The target is the molecular chaperone DnaJ from Leptospira, possibly just one domain of it. The binding site is mostly helical, mixing aromatic and aliphatic side chains with many acidic ones.

Target sequence: MSPHSSLEETIRSFLETFQGGVKDSDQEISALLLEFSGLLFENPEEEKGKKIQVSDLTGFELDEFLNFYLEDMFPEDSRIRGKAKEFLKKFRKYLDKNSLLNQEQLEDWKEFFKENEIQ

Starting minibinder, 91 residues: RRRRERWRRAWRRFLGGDDADDDAGAFLEALRRELRSVAAGSSKAYAAVYRFPRSRAPVRVRADLVPDDILDLIYEARVAAVAEARRARRR

Backbone model:
């Protein structure tokens, strides 16, 4: 039985697996993903200790992040989406390898990746 | 332009379902009321519209029946939330 890790804890653990240190782009994207997910849960003072879970990220949230949020936050940065795609490719592999996505979520992420030509 | 239409399609699918009753009007009216009650420029608006369908028991509304005015209100809430997030990053 796997403990329920927050998205933040999961990303931290993922980045700790990087041998030779975390690249600037992966550090940047991980921070942006956490900021985006924070926008989805606006009431932090009423959710004491309640954190966003990896299970809260479906293809819909990923699409909103990759294809709309990043472009609106950084309209002049033509490389930010490519950096995000590279991060998400590595992140999905980590999540799958560590059994942190259930079967339904795996299929949903796979469809998102296919639609966005990631992998 | 192209991207806004793509955004609308994604949100229609998020708000809608495959099989829906014609009496989804109560859900849509409640959502419209929620969107109007959130102050313009409030970052709370984005979270509110994202959580609204998730906080309700199964909603049965066809994606193509989601009115354009609701999608426009959601888009404005999203624009406001992103603008606030951009300001917050400078602090």
């Amino acid at each position: 039985m796997s403990p329920h890790s927050s998205l933040e804890e999961t990303i931290r653990s993922f980045l700790e697996t990087f041998q030779g240190g975390v690249k600037d782009s992966d550090q940047e994207i991980s921070a942006l993903l956490l900021e985006f997910s924070g926008l989805l849960f606006e009431n932090p003072e009423e959710e004491k200790g309640k954190k966003i879970q990896v299970s809260d990220l479906t293809g819909f949230e990923l699409d909103e992040f990759l294809n709309f949020y990043l472009e609106d936050m950084f309209p002049e940065d033509s490389r930010i989406r490519g950096k995000a795609k590279e991060f998400l490719k590595k992140f999905r592999k980590y999540l799958d390898k560590n059994s942190l996505l259930n079967q339904e979520q795996l299929e949903d992420w796979k469809e998102f990746f296919k639609e966005n030509e990631i992998q | 332009r192209r991207r806004r239409e793509r955004w609308r399609r994604a949100w229609r699918r998020f708000l809608g379902g495959d099989d829906a009753d014609d009496d989804a009007g109560a859900f849509l009216e409640a959502l419209r009321r929620e969107l109007r009650s959130v102050a313009a420029g409030s970052s709370k608006a984005y979270a509110a519209v994202y959580r609204f369908p998730r906080s309700r028991a199964p909603v049965r509304v066809r994606a193509d029946l989601v009115p354009d005015d609701i999608l426009d209100l959601i888009y404005e809430a999203r624009v406001a939330a992103v603008a606030e997030a951009r300001r917050a990053r400078r602090r």

Every structure and outcome here is computed, and none is measured. Each mutant is built on the best design so far, called the baseline, and compared with it. Residues belong to the binder unless marked as the target's.

## Mutant 1

Does predicted binding go up, go down or stay flat after R6K, W7F, F14L and Y50V? Far down. In the baseline, R6, W7 and F14 in helix 1 cover target F60 and F68, while Y50 in helix 3 hydrogen-bonds to target E61. Valine cannot make that bond, but the mutant has no reliable pose to reveal the cause.

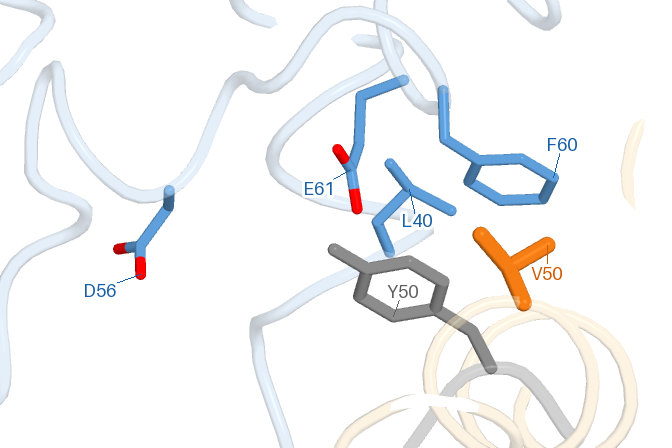
Y50V near target L40, D56, F60 and E61, with the old side chain gray, the new one orange and target residues blue. Here and below, any dashes link polar atoms that lie close in one sampled model; the description keeps to bonds found in a majority of the models.

## Mutant 2

Are R6V, S43A, K44R and R78L an upgrade over the baseline? No, they are a large predicted downgrade. R6 and helix 4's R78 form salt bridges with target D63, E64 and D72, and loop residue S43 hydrogen-bonds to target E42, which K44 only grazes. Nonpolar replacements plausibly leave those acids unpartnered, though the new placement is uncertain.

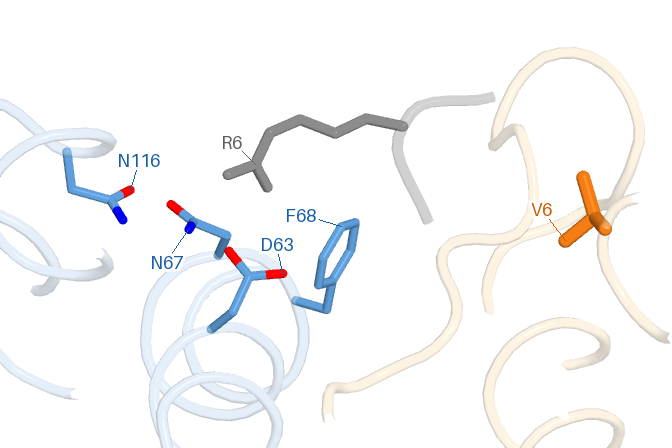
R6V, overlaid on the earlier pose, near target D63, N67, F68 and N116.

## Mutant 3

Are A47V, Y50R, R78Y and A85V harmful or helpful? Very harmful, the prediction suggests. A47 sits against target L40 and E42, and A85 against target M73. Both grow while Y50 loses its ring and R78 its charge, and without a dependable pose these effects cannot be separated.

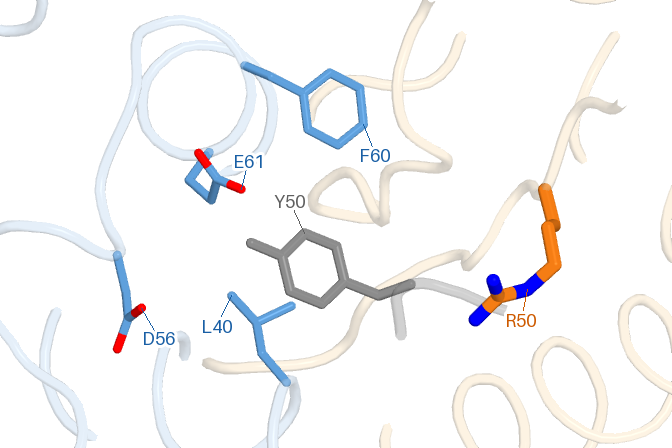
Y50R, overlaid on the earlier pose, near target L40, D56, F60 and E61.

## Mutant 4

Which way does modelled binding move with S43G, K44F, A47P and Y50F? Down. None of the four new residues holds a steady contact, and loop residue R54 loses its salt bridge to target E61. Phenylalanine lacks the hydroxyl to bond with that same acid, and proline may distort helix 3.

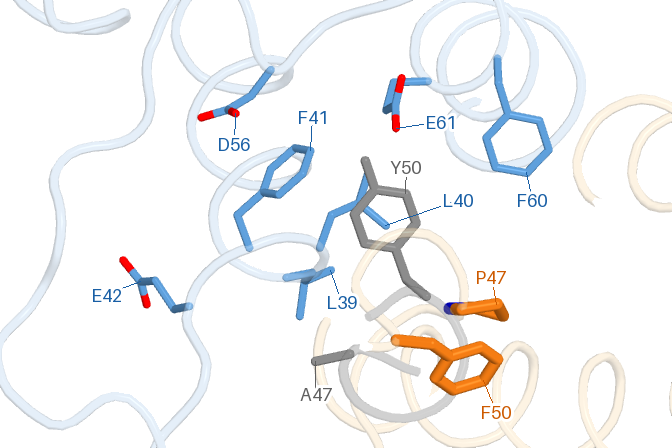
Y50F and A47P near target L39, L40, E42, F60 and E61.

## Mutant 5

Do W7F, R51Q and P58D improve on the baseline? No, they are a predicted downgrade. Beforehand, W7 hydrogen-bonds to target E64, R51 pairs with target E47, and P58 lies in a loop without lasting contact. The mutant cannot be placed confidently, so the reason stays open.

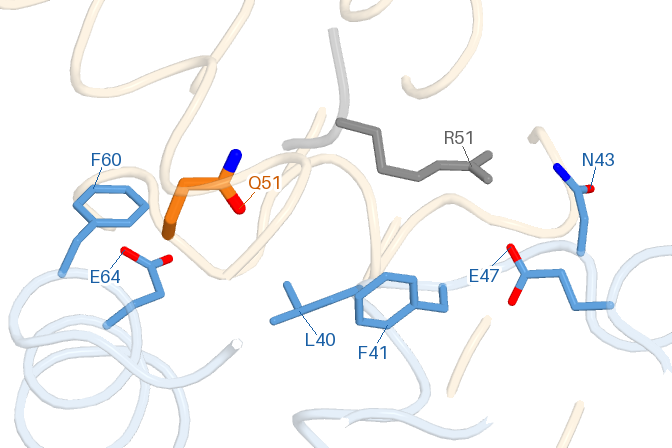
R51Q, overlaid on the earlier pose, near target L40, F41, N43 and E47.

## Mutant 6

Do W7F, R51Q and V79T hurt or help? They help, as modelled, and enter the baseline. F7 still rests on target F68 but gives up the bond to target E64. Q51 trades the salt bridge for a hydrogen bond to the backbone of target L40.

Compared with the previous mutant, this one keeps P58 and adds T79 in helix 4. Neither steadily touches the target, so the difference may lie in the binder's own shape.

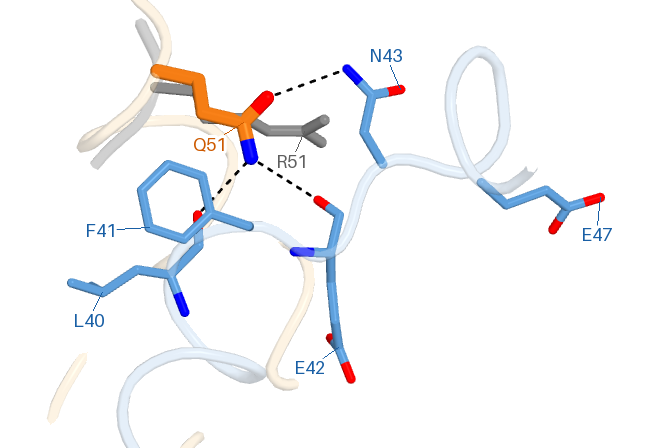
R51Q near target L40, F41, E42, N43 and E47.

## Mutant 7

Is computed binding up, down or flat after R3N and A47K? Down. In helix 1, R3 lies on target F68 and bridges to target E71 and D72, whereas the shorter, neutral asparagine holds nothing. K47 gains contacts with target G38, L39, L40 and N43, apparently without making up the loss.

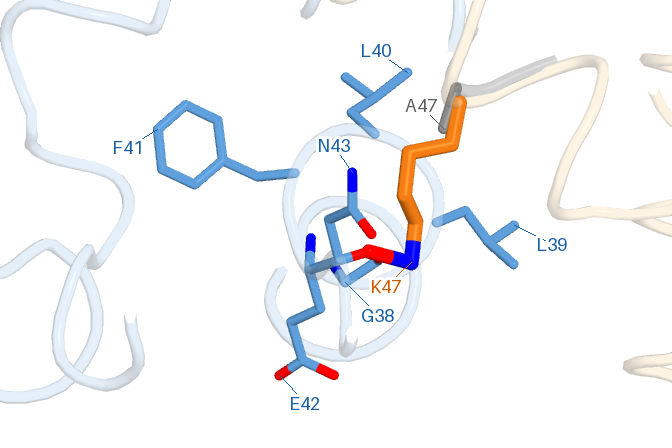
A47K near target G38, L39, L40, E42 and N43.

## Mutant 8

Are F14H, Q51I, R78H and R89V an upgrade? No, the prediction is a steep downgrade, with no trustworthy pose. Isoleucine cannot reproduce Q51's side-chain hydrogen bonding, and valine cannot replace the salt bridge from helix 4's R89 to target E35. The histidines may also disturb packing against target F60 and F68.

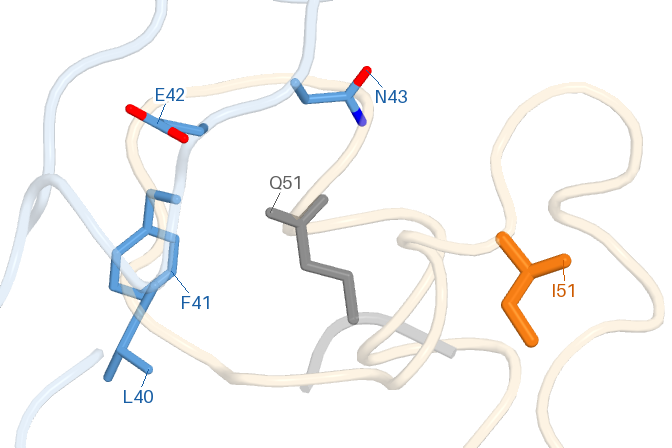
Q51I, overlaid on the earlier pose, near target L40, F41, E42 and N43.

## Mutant 9

Is R13Y with Y50W harmful or helpful? Very harmful, by the prediction. Y13 turns a salt bridge with target E115 into a hydrogen bond and touches target G59 and F60. W50 keeps the tyrosine's contacts and adds target E64. However, R3 and R6 lose salt bridges to target E71 and D63, so the new rings may shift helix 1.

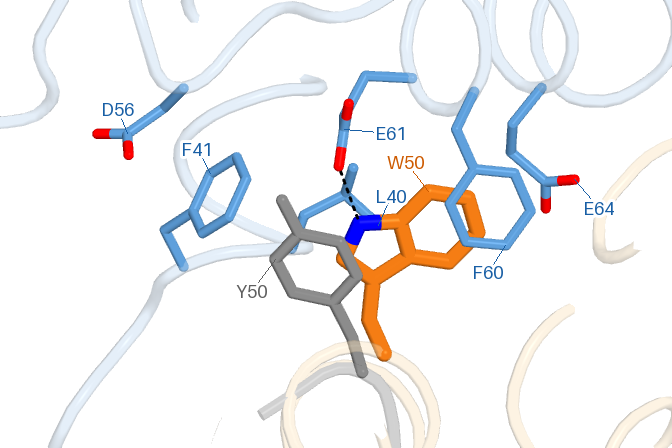
Y50W near target L40, F41, F60, E61 and E64.

## Mutant 10

Does expected binding rise, fall or hold with R3K, R6L, A47L and R86Q? It falls sharply. In the baseline, R3 and R6 engage target D63, E71 and D72, while R86 bonds to the backbone of target M73. Losing positive charge may matter at this acidic site, but no clear pose confirms it.

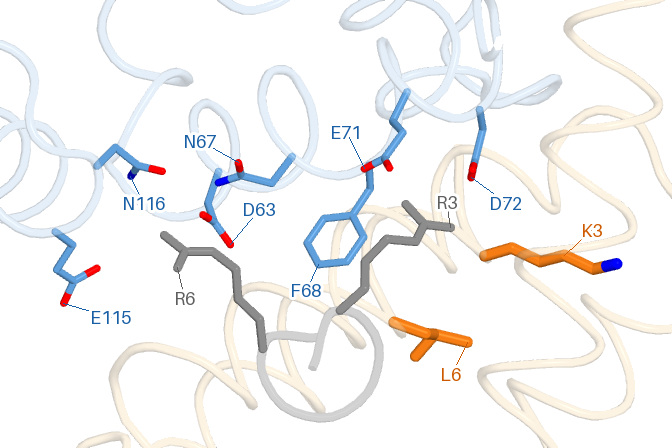
R6L and R3K, overlaid on the earlier pose, near target D63, F68, E71 and D72.

## Mutant 11

Is R3N with F14M a step up? No, it is a large predicted step down. M14 still leans on target F60, but N3 merely brushes target F68 and lacks the arginine's salt bridges. R6 also lets go of target D63. Both mutants carrying R3N fare worse, hinting that this position needs reach and charge.

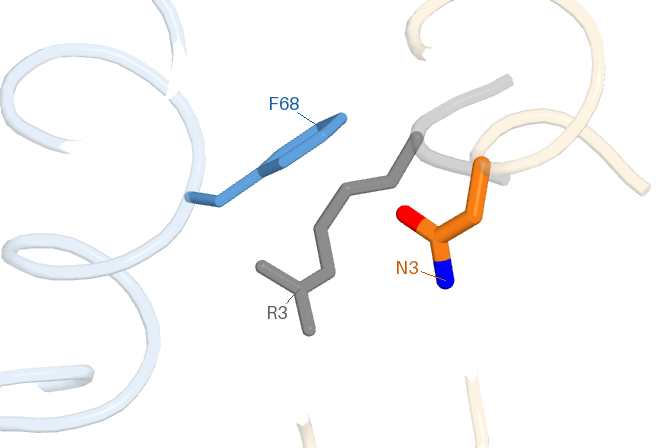
R3N near target F68, with the old binder overlaid on the new pose.

## Mutant 12

Are F14K and K44L harmful or helpful? Helpful, as computed, and both join the baseline. K14 keeps the packing on target F60 and adds a salt bridge to target E61. Lysine's hydrocarbon stem and charged tip seem suited to a ring beside an acid. Position 44 goes from grazing target E42 to no stable contact.

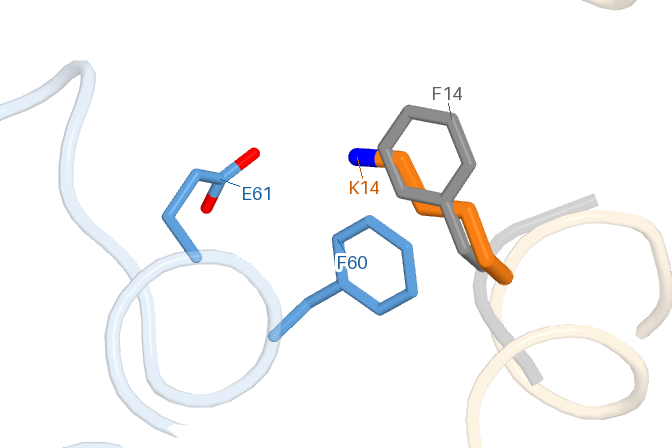
F14K near target F60 and E61.

## Mutant 13

Where does predicted binding go after A10N, A20D, E84A and A85Y? Up, and all four are kept. N10 stays on target F60 and adds a hydrogen bond to target D63. Where alanine hardly reaches, Y85 lies against target E35, L39 and M73 and hydrogen-bonds to that glutamate. These contacts could explain the gain, although D20 and A84 might contribute without touching the target.

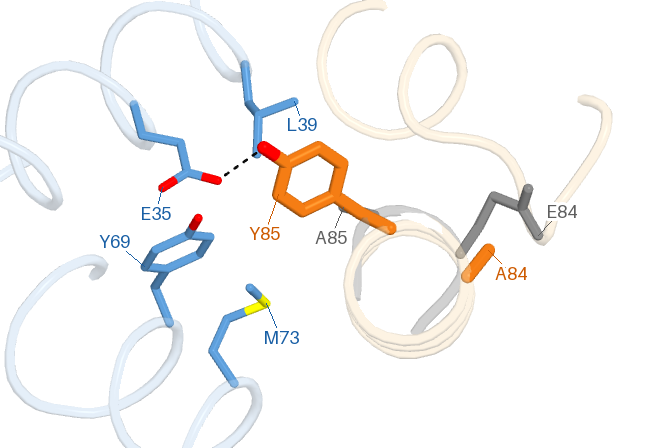
A85Y and E84A near target E35, L39, Y69 and M73.

## Mutant 14

Do R1K, R3M, R6K and Y85E upgrade the baseline? No, they are a major computed downgrade. M3 retains packing but forfeits the salt bridges to target E71 and D72. E85 puts a negative charge beside target E35, probably replacing a hydrogen bond with repulsion. K6 still pairs with target D63, and position 1 remains unengaged.

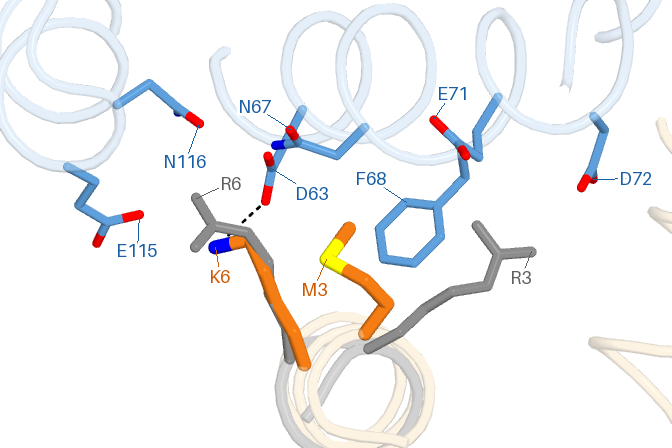
R6K and R3M near target D63, F68, E71, D72 and E115.

## Mutant 15

Do A39D, A57P, P58D and A63R hurt or help? They help, in the prediction, and carry forward. All lie in loops without steady target contact before or after, and K14 even loses its salt bridge, so contacts do not explain the gain. P58D also appears in the unsuccessful fifth mutant, a reminder not to judge one substitution by its group.

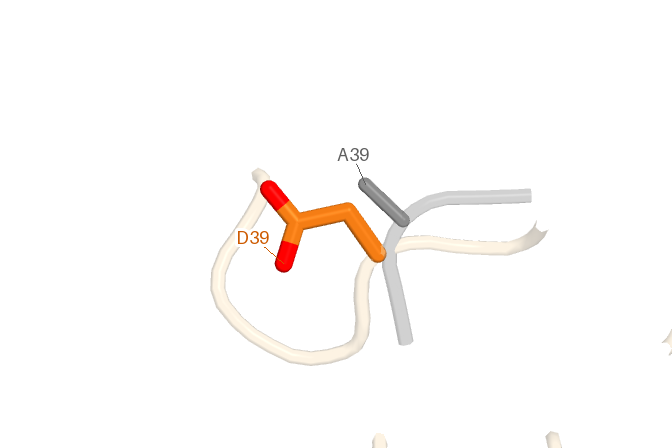
A39D, with no target residue close enough to draw.

## Mutant 16

Is modelled binding up, down or flat with R6F and R78Y? Down. F6 only skims target F68, giving up bonds to target D63 and N116. Y78 gains packing and hydrogen bonds around target F68 but loses salt bridges to target E64 and D72. Here, added packing seems a poor exchange for charge.

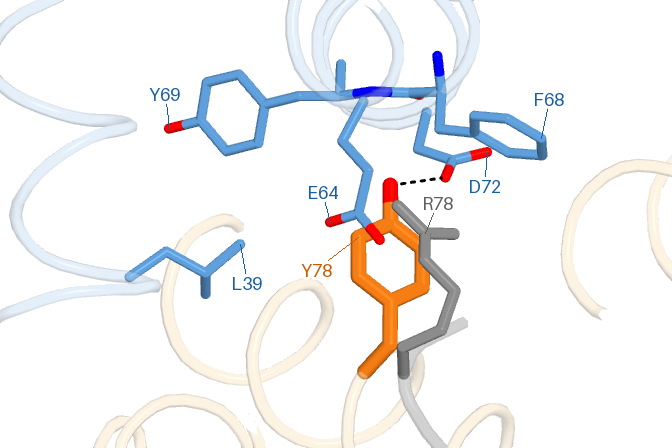
R78Y near target L39, E64, F68, Y69 and D72.

## Mutant 17

Is R6S with R86K an upgrade? No, it is predicted to be a sideways move, and the baseline stays. S6 loses the bonds to target D63 and N116, while K86 keeps the hydrogen bond to the backbone of target M73 and adds one to that of target D72. Either R6 is dispensable or K86 compensates.

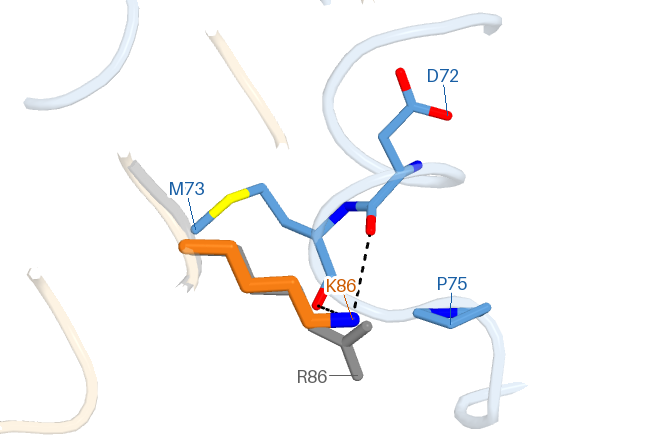
R86K near target D72, M73 and P75.

## Mutant 18

Are R3P, K14L, Y75R and R86L harmful or helpful? Strongly harmful, the modelling suggests. Proline cannot make R3's salt bridges and may disrupt helix 1, while leucine lacks R86's hydrogen-bonding tip. K14's contact with target F60 and Y75's faint one with target F68 may change too, but the pose is unresolved.

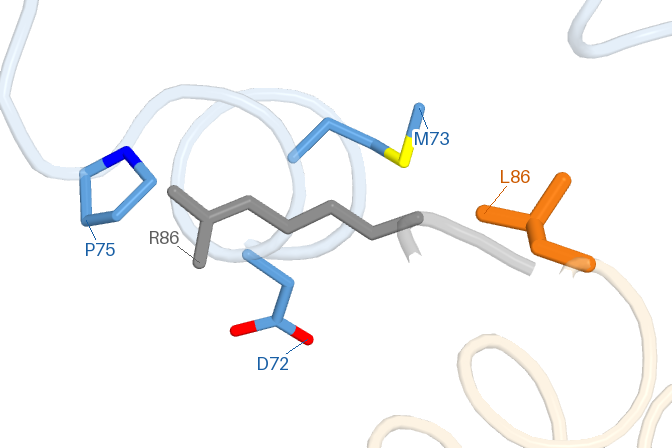
R86L, overlaid on the earlier pose, near target D72, M73 and P75.

## The resulting design

Mutant 15 is the best overall, predicted to be far better than the start, with a confidently modelled interface. It also carries the substitutions of mutants 6, 12 and 13.

Final sequence: RRRRERFRRNWRRKLGGDDDDDDAGAFLEALRRELRSVDAGSSLAYAAVYQFPRSRPDVRVRRDLVPDDILDLIYEARTAAVAAYRRARRR

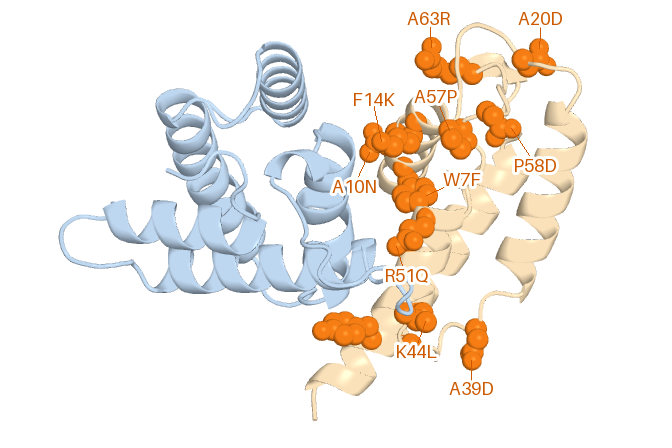
The final complex, with the target pale blue, the binder pale orange and side chains that differ from the start as orange spheres.

The predictions favor long, positive side chains facing the target's acids, especially R3 at target E71 and D72, and R78 at target E64 and D72. Every mutant replacing either fares worse, as does every mutant replacing Y50, though always alongside other substitutions.

They also favor side chains that both pack and hydrogen-bond: Y46 and Y50 around target L40, E61 and E64, Y85 at target E35, and N10 at target F60 and D63. F7 covers target F68, W11 and K14 cover target F60, and polar Q51 and R86 reach the target's backbone. The modelled results argue against neutralizing positions 3 and 78, resizing Y50 or removing its hydroxyl, and placing an acid at position 85 beside target E35.